Student: A tryptophan sits in a loop at this site on the target, a DUF4325 domain-containing protein from Alphaproteobacteria. The target sequence is: MTEAIRISIAEDFSAYPIGRDETDSVESNGKKFRVEFLAPALEQAKADGTQVIVSFEGVESFGSSFLEEAFGGLVRKEGWKSSDLKKFMKIDYDWPGYARFERRLWKHVESAKPDN

The starting binder, an antibody Fv, is: VH: DVQLQESGPSLVKPSQTLSLTCSVTGDSVSRGSWSWIRKFPGNRLEYMGYVTYSGVTFYNPSLKSRISITRDTSKNQYYLDLNSVTTEDTATYYCANRSLDYWGQGTLVTVSA VL: DIVLTQSPATLSVTPGNSVSLSCRASQSVDDLLHWYQQKSHESPRLLIKYASERESGIPSRFRGRGRGTRFRLSINSVETEDFGMYFCQQDETIIATFGGGTKLEIK

Predicted starting complex, target first:
């Protein structure tokens, strides 16, 4: 079986993801995470018939703008449908408090519309 | 089938370091996040801190620089060190995963001269 | 710090009757509130997670409800094995806190 693609936000990107784009944060913004990590991994997972597992563990806090740009941006900018994202992407964490950020993530995804 | 077991001394003198080991079976320490919790006389529970699967630690501010949680993935164990103990540190110490759905049996540690 | 206040401190009940235990948070914890049972000489046992989700293997007589700052654990038709301590615990903060507990004892 093809293994899932794992991304750790804290280890691979930032323990303090914040801001929408480079005007908010040069290194830790949602656009950078989406473009450099998330979108390529999802495209590969779809091609391979597997999933992307995104770990929240180790992240100190999430900005709402980060979550919307990184994940809502998959629908707005990268051509994903929210139903397909639920199939190809799983959020993973050990601290139960991350549930609030996962719920917020999916709300952004479900509310997002393609940018024309 | 995850099982956790505390071990260490039952008696520690004031000003010494309390050191405990949690042995984990049925899962790998490197794949989970692992906690220490203590229960004082009178049934008050205190969450002490945890270590993530990648080795990052989070500590209760009430314990500040006195607490250290470390792990040895080759032995499938993680550890509690609590420095400069006083009689107020007398408690039953539990190891648990971070979701707090798997707990060890607990070990009573008495701090007494 | 988020303080969890449990009431009553002790609840005496005849087996077969129903009870409700209260947990109040000093600030909102959304539904990030969990319930544990601890019997004498045992470690805590998770009963309810996320305010209302029963853990696997927990009897349906245990029910949780609440959101924000007010939470309750109900036990319908208390059985003799249900006596012991009950604690609430919040995960709004990375460092959890626990309530002071409610002792459920035979009347």
């Amino acid at each position: 079986m093809t293994e899932a693609i794992r991304i750790s936000i804290a280890e691979d990107f930032s323990a303090y993801p914040i801001g929408r784009d480079e005007t908010d944060s040069v290194e830790s913004n949602g656009k950078k995470f989406r473009v450099e990590f998330l979108a390529p991994a999802l495209e590969q997972a779809k091609a391979d018939g597997t999933q992307v597992i995104v770990s929240f563990e180790g992240v100190e806090s999430f900005g709402s703008s980060f979550l919307e740009e990184a994940f809502g941006g998959l629908v707005r900018k990268e051509g994903w449908k929210s139903s397909d994202l639920k199939k190809f992407m799983k959020i993973d964490y050990d601290w139960p408090g991350y549930a609030r950020f996962e719920r917020r993530l999916w709300k952004h995804v479900e509310s997002a519309k393609p940018d024309n | 089938d995850v099982q956790l077991q505390e071990s260490g001394p039952s008696l520690v003198k004031p000003s010494q370091t309390l050191s405990l080991t949690c042995s984990v079976t049925g899962d790998s320490v490197s794949r989970g996040s692992w906690s220490w919790i203590r229960k004082f006389p009178g049934n008050r529970l205190e969450y002490m801190g945890y270590v993530t699967y990648s080795g990052v630690t989070f500590y209760n501010p009430s314990l500040k620089s006195r607490i250290s949680i470390t792990r040895d993935t080759s032995k499938n164990q993680y550890y509690l060190d609590l420095n400069s103990v006083t009689t107020e540190d007398t408690a039953t110490y539990y190891c648990a995963n971070r979701s707090l759905d798997y707990w060890g049996q607990g070990t009573l540690v008495t701090v007494s001269a | 710090d988020i303080v969890l206040t449990q009431s009553p401190a002790t609840l005496s009940v005849t087996p077969g009757n129903s009870v409700s235990l209260s947990c109040r948070a000093s600030q909102s914890v959304d539904d990030l509130l969990h319930w544990y049972q601890q019997k004498s000489h045992e470690s805590p046992r998770l009963l309810i997670k996320y305010a209302s989700e029963r853990e696997s293997g927990i009897p349906s007589r245990f029910r949780g409800r609440g959101r924000g700052t007010r939470f309750r654990l109900s036990i319908n038709s208390v059985e003799t094995e249900d006596f012991g301590m009950y604690f609430c615990q919040q995960d709004e903060t990375i460092i959890a806190t626990f309530g002071g507990g409610t002792k459920l004892e035979i009347k």

How do they meet?

Tutor: That tryptophan, target W95, and its neighbors D94 and P96 meet the third loops of the binder's heavy chain (HC) and light chain (LC). Target E11 and E57 make an acidic flank, and R100 and R103 a basic one. Numbering is sequential along each chain. Every structure and shift in binding here is computed, not measured.

Student: LC I94 touches target W95. After LC I94F, how well does this binder bind?

Tutor: It is predicted to bind far better, and becomes the running best. The phenylalanine keeps target W95 and reaches E60, while LC D91 loses contact with the tryptophan. A broad aromatic ring probably fills this space better.

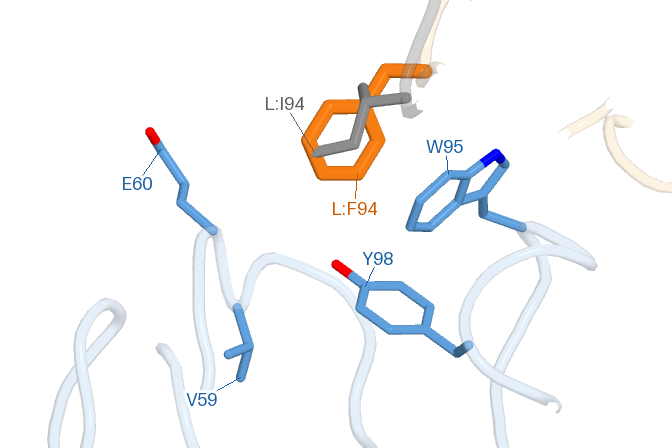
LC I94F, with the old side chain gray, the new one orange, and target V59, E60, W95 and Y98 blue. Throughout, dashed lines are the polar contacts of just the one model drawn; the description keeps to bonds found in a majority of the models.

Student: HC R98 lies against target D94 and W95. How would HC R98L change engagement?

Tutor: It sharply weakens predicted engagement, and no reliable pose emerges. Leucine may lack the reach and charge that suit an aspartate beside an aromatic ring.

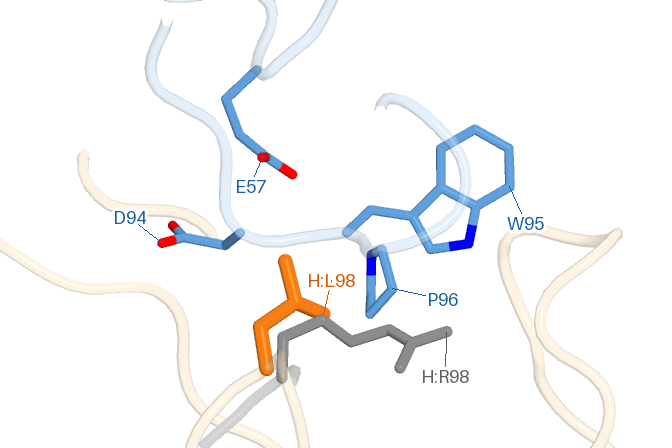
HC R98L laid onto the earlier pose, with target D94 and W95.

Student: HC Y50 only grazes target E57 and W95. Does HC Y50H gain or lose affinity against the running best?

Tutor: It loses a great deal of predicted affinity. Histidine makes no lasting target contact. LC D91 regains target W95, but LC T93 loses its backbone hydrogen bond to it. The tyrosine may help position its neighbors.

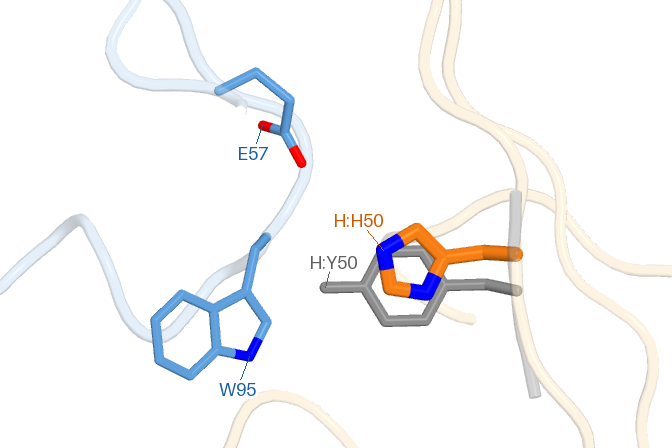
HC Y50H with target E57 and W95.

Student: HC S99 hydrogen-bonds to the backbone of target D94. Does HC S99Y help or hurt?

Tutor: It hurts badly in the prediction, leaving the binder's placement uncertain. Tyrosine is probably too bulky to sit so near the target backbone.

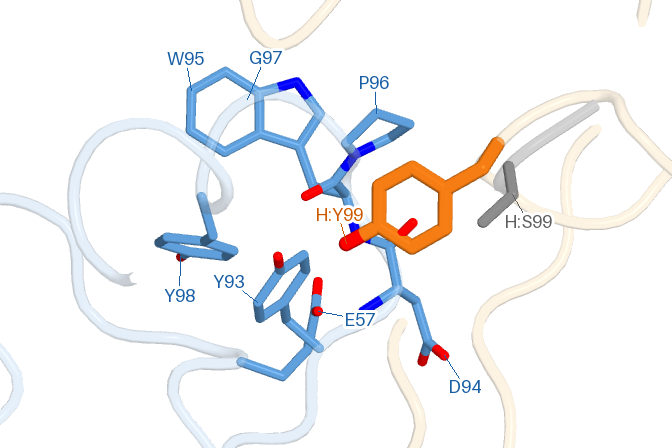
HC S99Y laid onto the earlier pose, with target D94, W95 and P96.

Student: Back to HC Y50, at the fringe of target E57 and W95. Would HC Y50I disrupt binding?

Tutor: Yes, modelled binding is severely disrupted, with no dependable pose. Neither a smaller ring nor a branched hydrocarbon replaces this tyrosine. That suggests a structural role, since its faint contacts explain little.

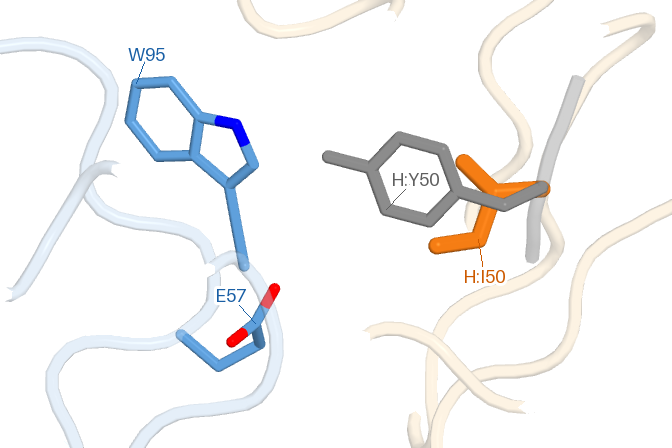
HC Y50I laid onto the earlier pose, with target E57 and W95.

Student: LC F94 rests against target E60 and W95. How well does the LC F94G mutant bind?

Tutor: Less well than the running best, by prediction. The binder sits differently, with glycine just brushing target P96 and A99. As with isoleucine, the likely shortfall is too little surface against the tryptophan.

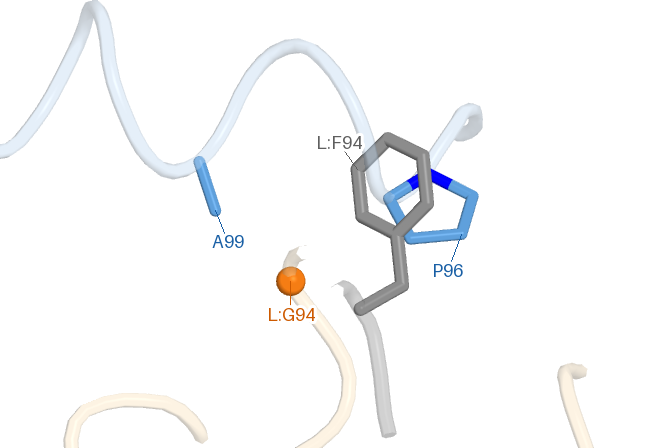
LC F94G, the old binder laid onto the new pose, with target P96 and A99.

Student: LC D91 touches target P96. What would LC D91R do to engagement?

Tutor: Computed engagement is much weaker, and no clear pose forms. Arginine may crowd the loop, and it brings positive charge toward the target's basic flank.

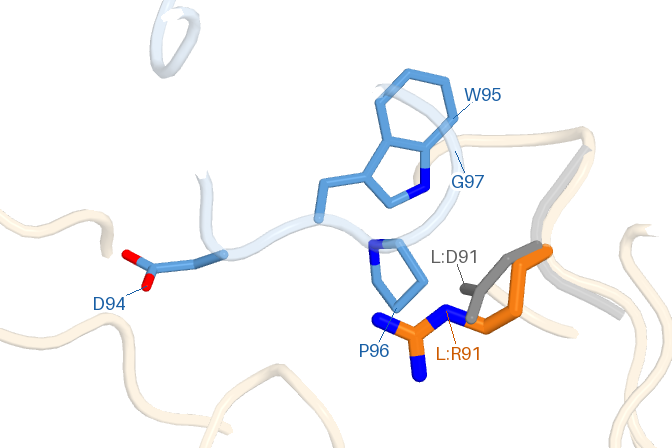
LC D91R laid onto the earlier pose, with target W95, P96 and G97.

Student: LC Y50 lies against target P96 and A99 and hydrogen-bonds to the proline's backbone. Does LC Y50R gain or lose affinity?

Tutor: It is expected to lose heavily. Those contacts go, and the arginine sits near target R103, where like charges probably repel. HC Y53 also loses its hydrogen bond to target S8.

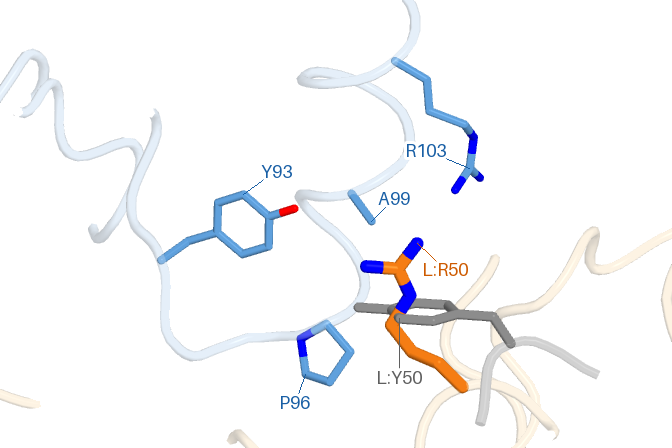
LC Y50R with target P96, A99 and R103.

Student: HC R98K keeps the charge of the arginine that touches target D94 and W95. Does it help or hurt?

Tutor: It hurts predicted binding greatly, with no trustworthy pose. Charge alone seems insufficient. Arginine's flat guanidinium group, which both lysine and leucine lack, may be what suits this loop.

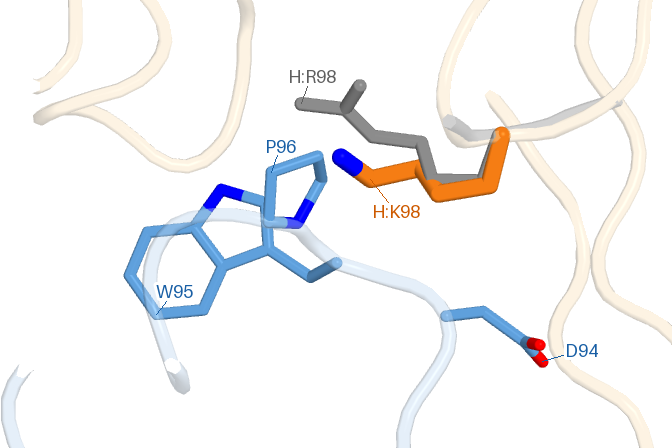
HC R98K laid onto the earlier pose, with target D94, W95 and P96.

Student: HC S54 hydrogen-bonds to target E11. Would HC S54I disrupt binding?

Tutor: No, it enhances predicted binding and joins LC I94F in the running best. Isoleucine rests against target E11, plausibly using the glutamate's nonpolar stem. HC Y53 also trades its hydrogen bond with target S8 for one with D92 and now touches D94, so some of the gain may be indirect.

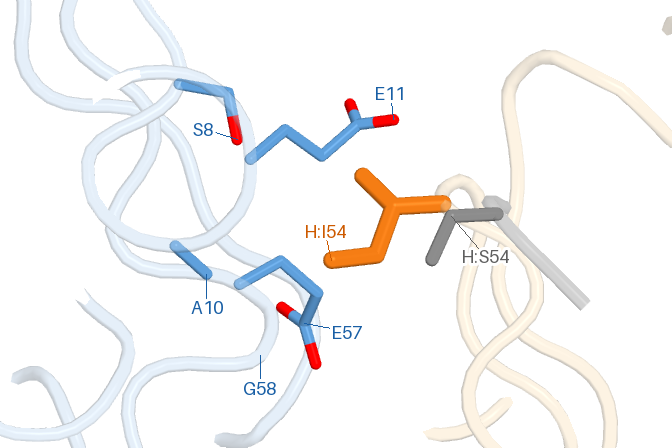
HC S54I with target S8, A10 and E11.

Student: HC R98 still touches target D94 and W95. After HC R98L in this new background, how well does the binder bind?

Tutor: Far less well in the prediction, again without a settled pose. The improvement at HC I54 apparently cannot make up for the missing arginine.

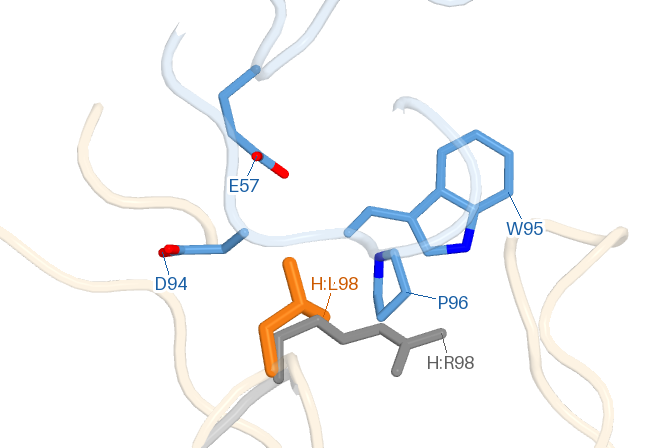
HC R98L laid onto the earlier pose, with target E57, D94, W95 and P96.

Student: HC Y53 hydrogen-bonds to target S55 and D92 and touches E57 and D94. How would HC Y53H change engagement?

Tutor: It weakens modelled engagement. Histidine keeps only the contact with target E57, though that alone doesn't establish the cause.

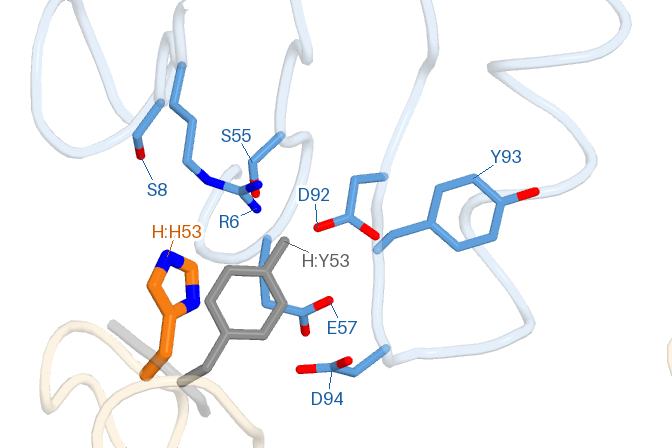
HC Y53H with target S55, E57, D92 and D94.

Student: And HC Y53S, replacing that same well-connected tyrosine? Does it gain or lose affinity?

Tutor: Neither; predicted affinity is about the same, and the running best keeps tyrosine. Serine merely skims target E57. It gives up the same hydrogen bonds as histidine, so lost contacts don't explain why histidine fares worse.

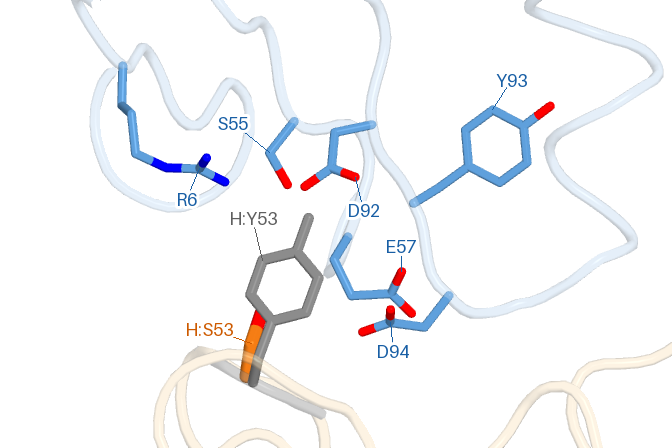
HC Y53S with target S55, E57, D92 and D94.

Student: LC L32 sits against target G97 and R100. Does LC L32D help or hurt?

Tutor: It hurts a lot, as computed. The binder adopts another pose, with aspartate touching target S64 and hydrogen-bonding to its backbone. Despite the arginine nearby, the original spot seems to prefer a nonpolar side chain.

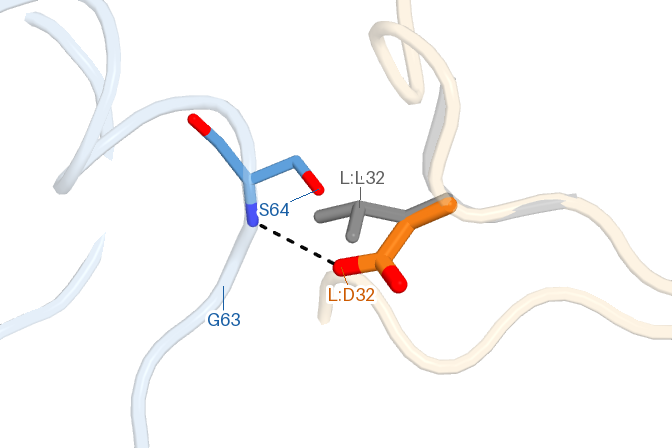
LC L32D, the old binder laid onto the new pose, with target G63 and S64.

Student: HC V56 has no consistent contact with the target. Would HC V56K disrupt binding?

Tutor: No, predicted binding improves, making this mutant the running best. Lysine forms a salt bridge with target E60, touches G58 and hydrogen-bonds to its backbone. HC F58 now meets target E60 too. The long, positive side chain probably reaches an acidic edge that valine cannot.

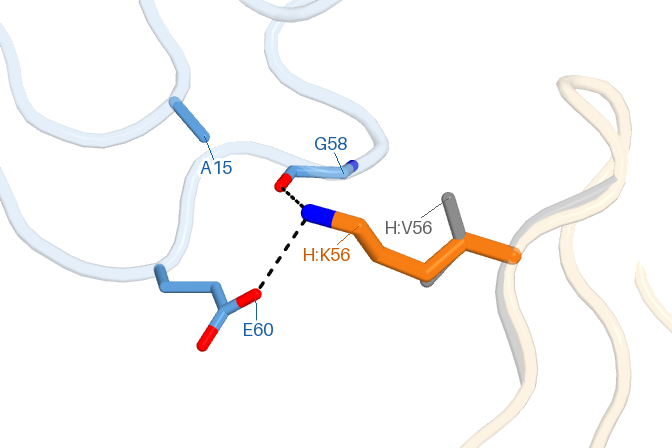
HC V56K with target A15, G58 and E60.

Student: Which design is best overall?

Tutor: LC I94F + HC S54I + HC V56K, predicted to bind far better than the start, with a confidently modelled interface. Its sequence is: VH: DVQLQESGPSLVKPSQTLSLTCSVTGDSVSRGSWSWIRKFPGNRLEYMGYVTYIGKTFYNPSLKSRISITRDTSKNQYYLDLNSVTTEDTATYYCANRSLDYWGQGTLVTVSA VL: DIVLTQSPATLSVTPGNSVSLSCRASQSVDDLLHWYQQKSHESPRLLIKYASERESGIPSRFRGRGRGTRFRLSINSVETEDFGMYFCQQDETFIATFGGGTKLEIK

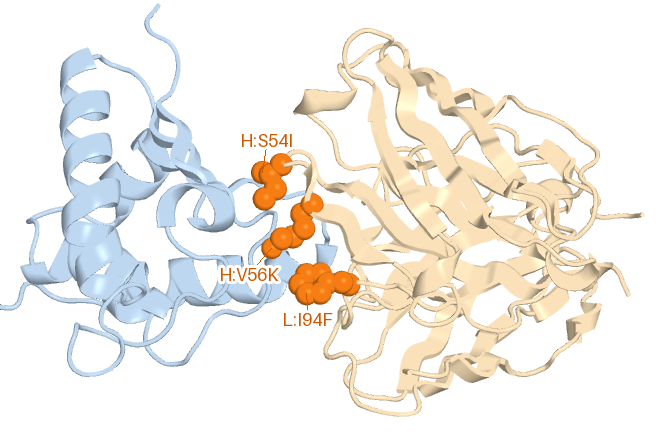
The final complex, target pale blue and binder pale orange, with side chains that differ from the start as orange spheres.

Student: So what does this target want from a binder?

Tutor: The predictions favor a close fit around target D94, W95 and P96: an aromatic ring at LC 94, arginine at HC 98, a small serine at HC 99, aspartate at LC 91 and tyrosine at LC 50. They also favor keeping HC Y50, however slight its contacts.

On the acidic flank, they favor nonpolar isoleucine at HC 54 against target E11 and lysine at HC 56 reaching target E60. HC 53 accepts tyrosine or serine better than histidine. On the basic flank, LC L32 supplies nonpolar contact, while LC D31 and LC E92 form salt bridges with target R103 and R100, though no mutant tests those bridges.

They disfavor replacing HC R98 even with lysine, bulk at HC 99, glycine at LC 94, arginine at LC 50 or LC 91, and aspartate at LC 32.